Biochemist: The target is a trigger factor C-terminal domain-containing protein from Erysipelotrichales: MKNSNDLSYEILLSINNKLINESKIFHKVKNDEIFTSNDVAQYALSQVQTKKDELELYKVLKKDYIDNDYMPDVKKIQTFNNLIEGAQLNIDFYTLMAQEFSKKD

The starting design is a 93-residue minibinder: MSAIEYLMKQAPESEPDTEKQREFFEDIIEVFRNPSKKNVEKILDGLESYGSIDVVRGGLLLLLIFLKLNGDDDSEEAIEKLEEILEEFDEEV

Predicted complex (target, then binder):
């Protein structure tokens, strides 16, 4: 069973991998290397998965905070809710992008 | 300090603003549906108000790719600005 520290480490790794991948893609684009719509769709799908992992992490952290703090702070709960909503917005956006760029044949 | 506390302290200066994130995504989608210099400039002029740098970076990368694949001569200035902005994000990593 993963605890909050293990999940936090996983999200930091995910963030670092995202940054490395975005830098690689950016440099290919800057150097006018060929990029297809399918390459964009694959990038968008990787972002969907990353944001799904973040969404799950934020839900677990929110539950853990509420269950283990004897006086949960409403402001901190609101921060978790905002992180959850933000992750869902990203999932929706990149899902749409993956669909749109997969259909451009 | 745990990684979670670090992430929460590295959130945008203000509380995460999902309305601003939604606006950013809607503006990006509008460019894809109706490419125009005006629609791209709206995004570039509003960057500081859209919130999370993490969200903005990914959306701007998609916008850059779109403009390089589908843009015309009117897109060249926007492409140059996007490359400058994304280079700054890359150097901060």
């Amino acid at each position: 069973m993963k605890n909050s520290n293990d999940l936090s480490y996983e999200i930091l790794l995910s963030i670092n991998n995202k940054l490395i991948n975005e830098s690689k893609i950016f440099h290919k684009v800057k150097n006018d290397e060929i990029f297809t719509s399918n390459d964009v769709a694959q990038y968008a799908l990787s972002q969907v998965q990353t944001k799904k992992d973040e969404l799950e992490l934020y839900k677990v952290l929110k539950k853990d905070y509420i269950d283990n703090d004897y006086m949960p702070d409403v402001k901190k709960i609101q921060t978790f809710n905002n992180l959850i909503e933000g992750a869902q917005l990203n999932i929706d956006f990149y899902t749409l992008m993956a669909q749109e760029f997969s259909k451009k044949d | 300090m745990s990684a979670i506390e670090y992430l929460m302290k590295q959130a945008p200066e203000s509380e995460p603003d999902t309305e601003k994130q939604r606006e950013f995504f809607e503006d990006i989608i509008e460019v894809f549906r109706n490419p125009s210099k005006k629609n791209v400039e709206k995004i570039l002029d509003g960057l500081e108000s859209y919130g999370s740098i993490d969200v903005v970076r990914g959306g701007l990368l998609l916008l850059l790719i779109f403009l390089k694949l589908n843009g015309d001569d009117d897109s060249e200035e926007a492409i140059e600005k996007l490359e400058e902005i994304l280079e700054e994000f890359d150097e901060e990593v």

Where does it sit?

Structural biologist: On a mostly helical surface. One target patch includes Phe26 and Val29, near the charged Lys18, Glu22 and Lys30. Another runs from Thr79 through Leu89, Phe93 and Met97 to Phe101. Every structure and outcome here is a computed prediction, not a measurement.

Biochemist: With that design as the reference, would you keep R57M or drop it?

Structural biologist: Either way; predicted binding doesn't shift. In binder helix 4, Arg57 forms a salt bridge with the target's Glu22. Methionine keeps only the packing, so that charge pair seems dispensable.

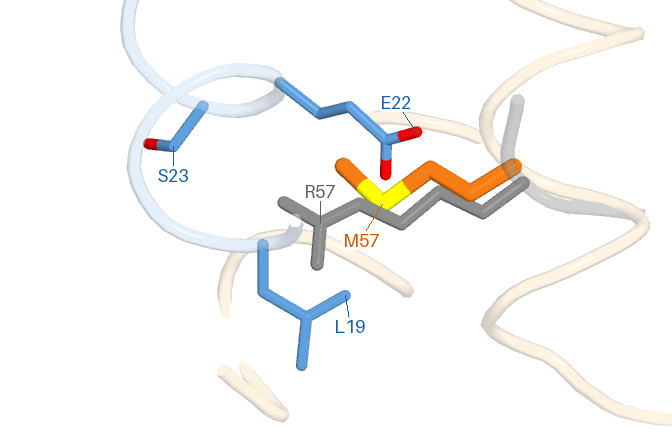
R57M beside the target's Leu19, Glu22 and Ser23, with the old side chain gray, the new one orange and target residues blue. Here and below, any dashes link polar atoms that lie close in one sampled model; the text counts only contacts that most of the models share.

Biochemist: Is the effect of F32L on affinity positive, negative or null?

Structural biologist: Null, as modelled. Phe32, in binder helix 2, lies against the target's Met97 and Phe101. The smaller leucine reaches only Met97, which apparently suffices.

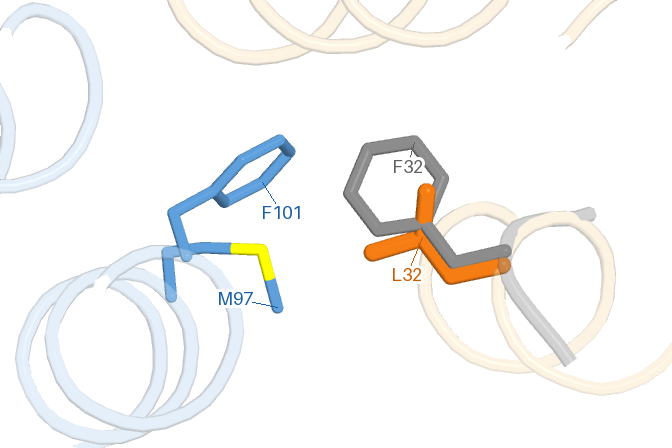
F32L with the target's Met97 and Phe101.

Biochemist: Is binding diminished by A11L?

Structural biologist: No, it is predicted to be enhanced. Ala11, in binder helix 1, makes no lasting contact, whereas leucine reaches the target's Leu83. Burying those hydrophobic side chains together probably explains the gain, even though the binder's Asp54 loses its salt bridges in this model. This mutant becomes the reference.

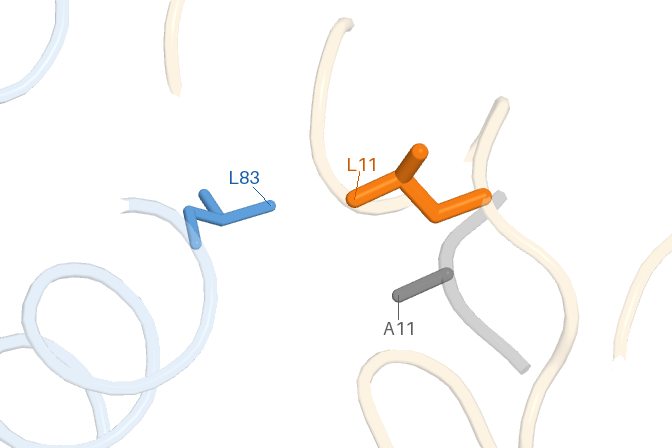
A11L with the target's Leu83.

Biochemist: Suppose I4E, F25Q and L62S go in together. What happens?

Structural biologist: Binding is expected to improve. Binder position 4 goes from grazing the target to no stable contact. Gln25 gives up phenylalanine's packing on the target's Leu89, but stays against Phe93 and hydrogen-bonds to Asn90, as the binder's Gln21 now does too. Ser62, in helix 4, keeps the target's Phe93 and Met97 but loses Tyr43 and Tyr94. The new hydrogen bonds may help, though no mutation is isolated. All three enter the reference.

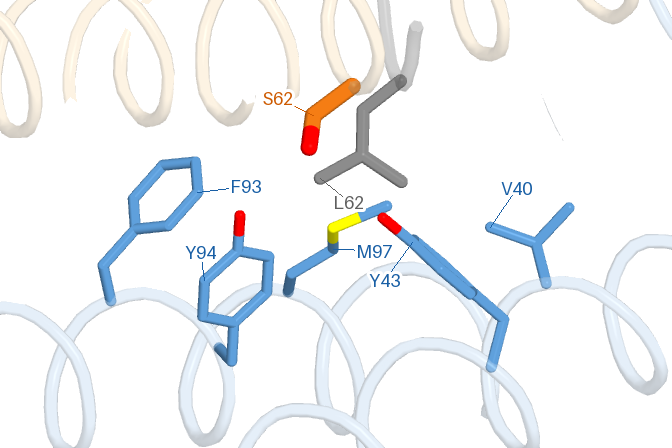
L62S with the target's Val40, Tyr43, Phe93, Tyr94 and Met97.

Biochemist: Is T18P predicted to be the better binder?

Structural biologist: No, comparable. In binder helix 2, proline packs against the target's Asn82 and Glu85 as threonine does. It lacks the hydrogen bond to Glu85, which seems to matter little.

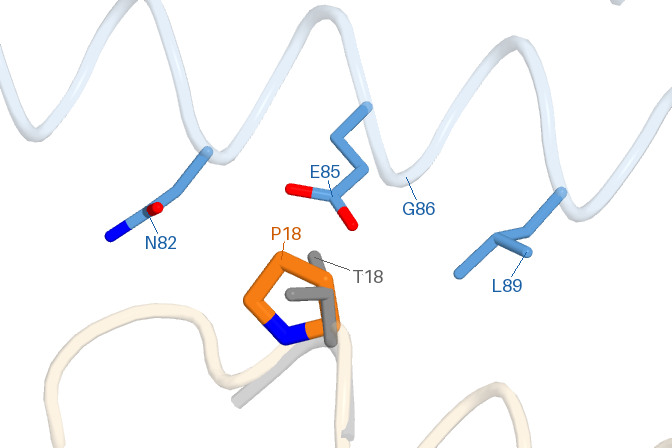
T18P with the target's Asn82, Glu85, Gly86 and Leu89.

Biochemist: What is the net effect of L7P, E15L and Q25R?

Structural biologist: A predicted loss. The binder's Pro7 and Leu15 replace residues without firm contacts, brushing the target's Asn16 and packing on Asn82, respectively. Arg25 keeps the Asn90 hydrogen bond and adds Leu89, but the binder's Gln21 loses its hold on Gly86, Leu89 and Asn90. That could be the cost, or proline may disrupt helix 1.

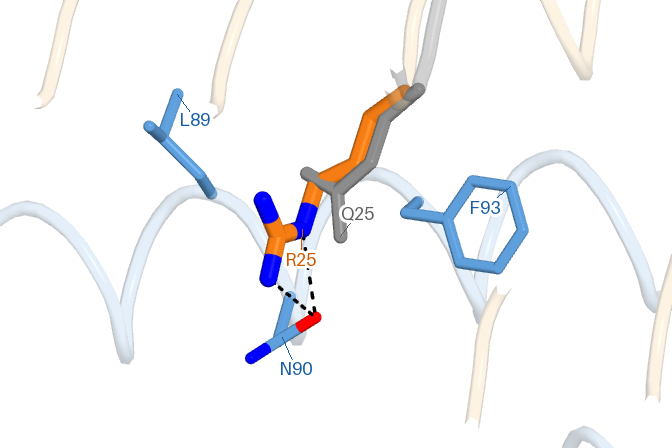
Q25R with the target's Leu89, Asn90 and Phe93.

Biochemist: Keep or drop Y6K with V93Q?

Structural biologist: Modelled binding is about level, so the reference stands. Lys6 loses tyrosine's contact with the target's Leu12, while Gln93, at the binder's tail, just grazes Leu19. Both positions look peripheral.

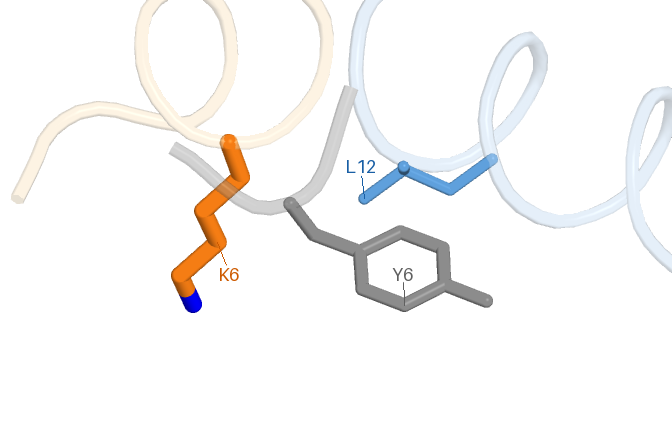
Y6K with the target's Leu12.

Biochemist: Is A3K positive, negative or null?

Structural biologist: Null in the prediction. Ala3, in binder helix 1, rests on the target's Ser8. The long, flexible lysine finds no lasting partner, so that small contact seems expendable.

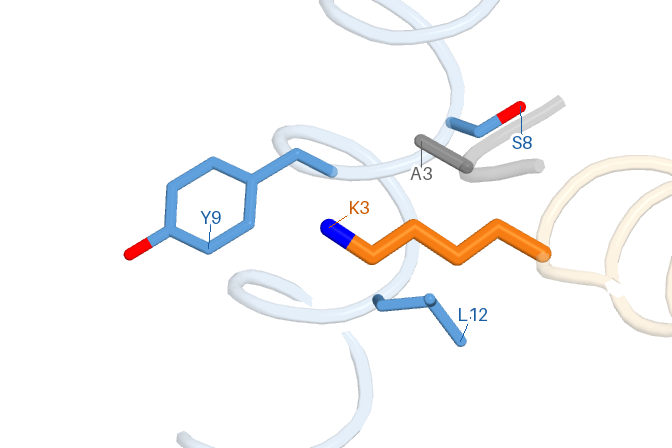
A3K with the target's Ser8, Tyr9 and Leu12.

Biochemist: Does T18P with D90E diminish binding?

Structural biologist: No, predicted binding holds level. Pro18 again sheds the hydrogen bond to the target's Glu85. In binder helix 5, Glu90 keeps aspartate's contacts with the target's Ser23 and Phe26 but loses the hydrogen bond to His27. The binder's Glu15 and Pro16 pick up the target's Thr79, perhaps compensating.

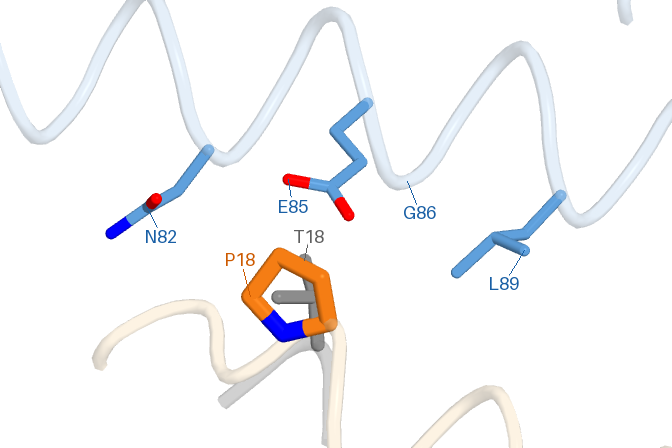
T18P with the target's Asn82, Glu85, Gly86 and Leu89.

Biochemist: Suppose P16F, D54E and F66Y are introduced?

Structural biologist: Little change is expected. In the binder's loop, Phe16 loses proline's contact with the target's Asn82. The helix 4 swaps are conservative: Glu54, like aspartate in the reference, pairs with the target's Lys18 and Lys51, and Tyr66 keeps a ring against Phe101.

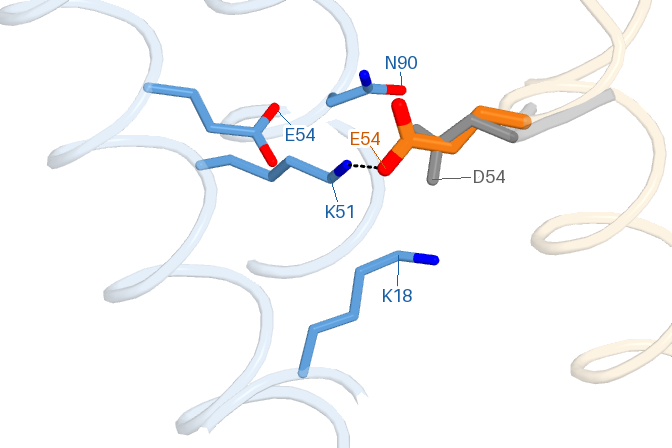
D54E with the target's Lys18, Lys51, Glu54 and Asn90.

Biochemist: Do E4M, L7F and M8T give a better binder?

Structural biologist: No, a comparable one by prediction. These helix 1 positions have no persistent contacts in the reference. Now Met4 meets the target's Leu61 and Asp64, Phe7 meets Tyr58 and Leu61, and Thr8 meets Lys76. The contacts don't explain why nothing is gained.

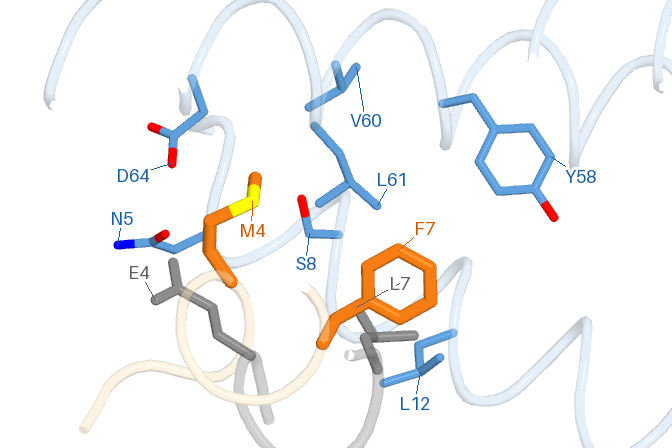
L7F and E4M with target residues including Tyr58, Leu61 and Asp64.

Biochemist: What is the net effect of F32M with V55E?

Structural biologist: A loss in computed binding. The binder's Met32 keeps the target's Met97 and Phe101 but loses Glu100. Val55, in helix 4, skims the target's Asn90, and glutamate finds no partner. Since leucine is tolerated at 32 in the starting design, I suspect the unpaired charge, but neither mutation appears alone.

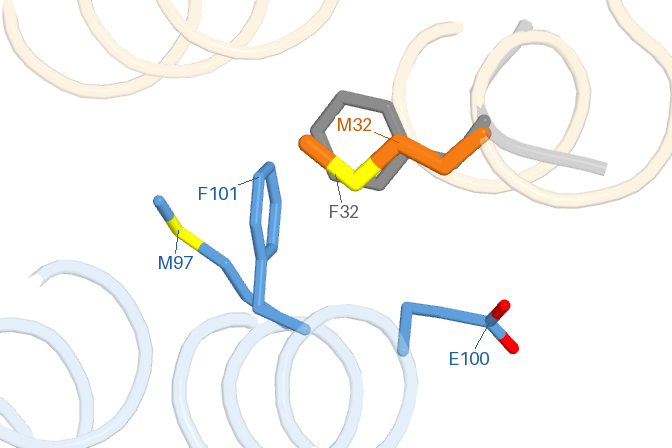
F32M with the target's Met97, Glu100 and Phe101.

Biochemist: Would you keep D90E by itself?

Structural biologist: It makes no real predicted difference, so Asp90 stays. The longer acid still contacts the target's Ser23 and Phe26, and the missing His27 hydrogen bond appears unimportant.

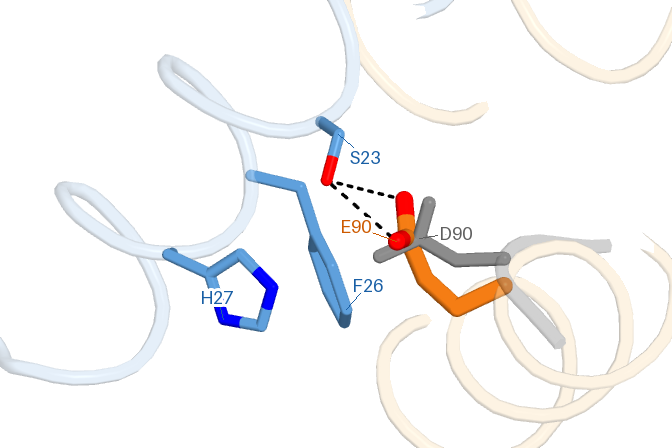
D90E with the target's Ser23, Phe26 and His27.

Biochemist: Is F32W with K68Y positive, negative or null?

Structural biologist: Strongly negative, as modelled. The binder's Trp32 keeps phenylalanine's contacts and adds the target's Phe93. Tyr68, in helix 4, still lies against the target's Val29 but loses lysine's salt bridge to Asp32 and hydrogen bond to the Val29 backbone. The binder's Ile29 also loses Leu96, and its Asp54 loses its salt bridges. Lost charge pairing, an oversized ring or both could be responsible.

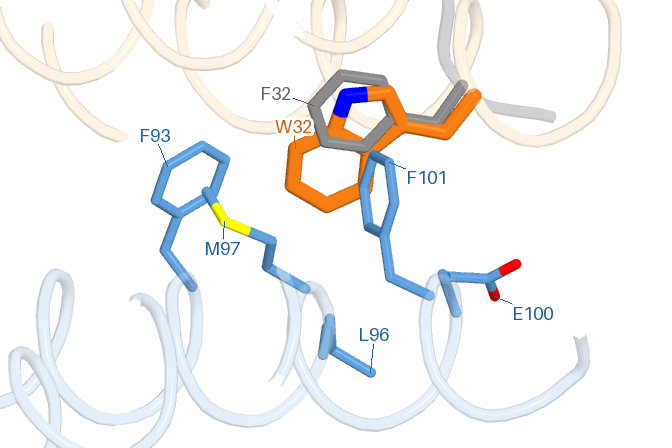
F32W with the target's Phe93, Leu96, Met97, Glu100 and Phe101.

Biochemist: Is binding diminished by Q25Y?

Structural biologist: No, it is predicted to stay much the same. Like glutamine, tyrosine touches the target's Phe93 and hydrogen-bonds to Asn90, and it adds Leu89. Arginine makes those same contacts in a weaker triple mutant, so they alone can't decide the outcome.

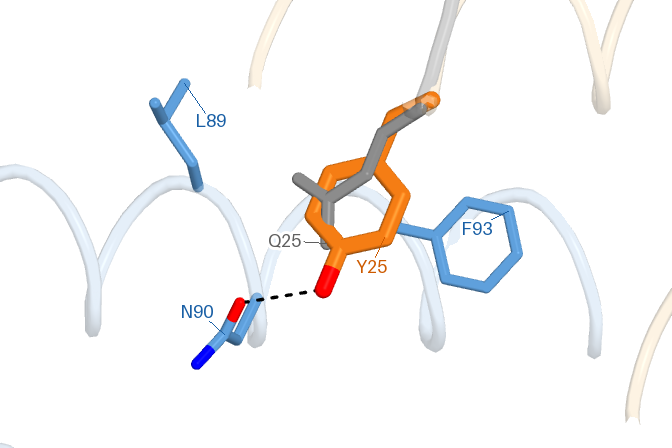
Q25Y with the target's Leu89, Asn90 and Phe93.

Biochemist: Suppose T18P is combined with E83I?

Structural biologist: Predicted binding improves. The binder's Glu83, in helix 5, hardly reaches the target's Phe26 and Lys30, whereas isoleucine packs against both, plausibly covering the ring and the lysine's hydrocarbon stem. Pro18 keeps its usual contacts. Because T18P alone is neutral, E83I is the likelier cause, though the two could cooperate. Both join the reference.

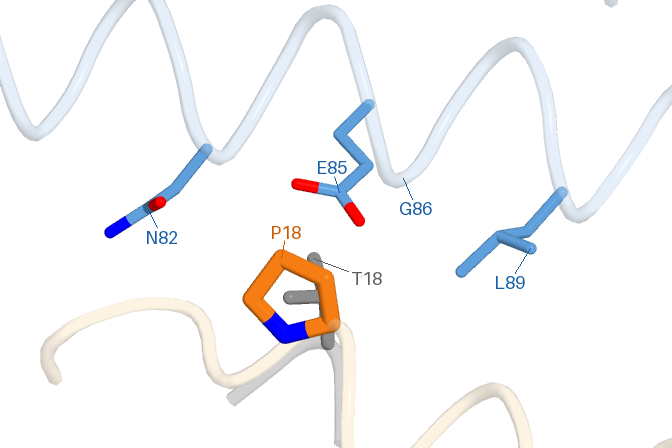
T18P with the target's Asn82, Glu85, Gly86 and Leu89.

Biochemist: On that reference, is D90E the better binder?

Structural biologist: No, it is predicted comparable. The binder's Asp90 now only brushes the target's Phe26. Glutamate packs against it, apparently adding too little to matter.

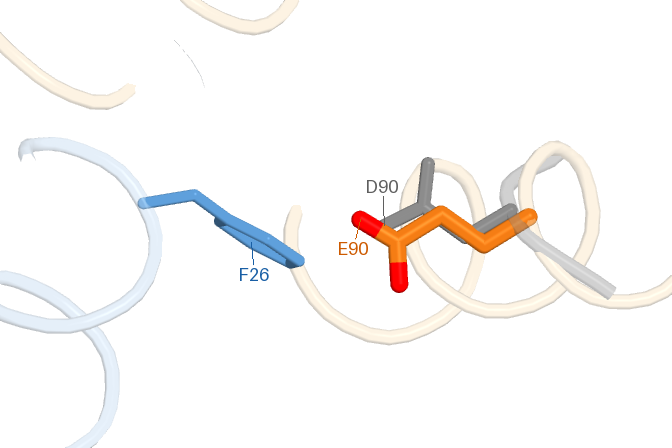
D90E with the target's Phe26.

Biochemist: Which design comes out best overall?

Structural biologist: The one carrying I4E, A11L, T18P, F25Q, L62S and E83I. Its predicted binding is far better than at the start, with a confidently modelled interface: MSAEEYLMKQLPESEPDPEKQREFQEDIIEVFRNPSKKNVEKILDGLESYGSIDVVRGGLLSLLIFLKLNGDDDSEEAIEKLIEILEEFDEEV

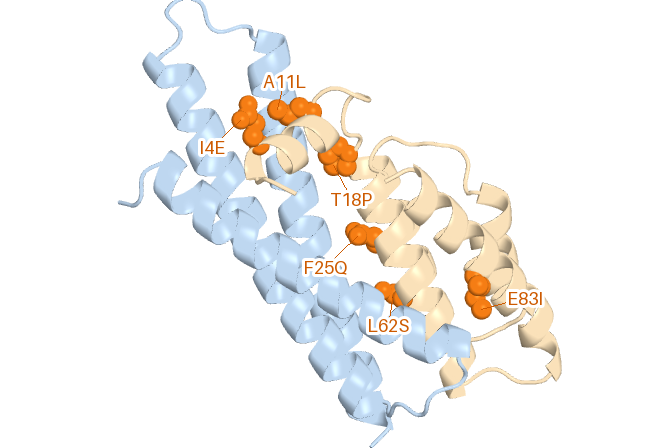
The final complex, with the target pale blue, the binder pale orange and side chains that differ from the start as orange spheres.

Biochemist: So what does this target want?

Structural biologist: The predictions favor hydrophobic side chains at binder position 11, against the target's Leu83, and probably 83, against Phe26 and Lys30. They sit alongside a nonpolar core: binder Ile28, Ile29 and Phe32 on the target's Phe93-to-Phe101 stretch, and binder Leu61, Leu64 and Ile65 on the patch around Phe26, Val29 and Val40.

The favored designs also offer the target's Asn90 hydrogen-bonding partners at binder positions 21 and 25, accept a small serine at 62, and pair Lys68 with the target's Asp32. Binder positions 3, 18, 57 and 90 tolerate the swaps tried. Avoid the combinations predicted to weaken binding, remembering that no single culprit is isolated: Pro7 with Leu15 and Arg25, Met32 with Glu55, and above all Trp32 with Tyr68.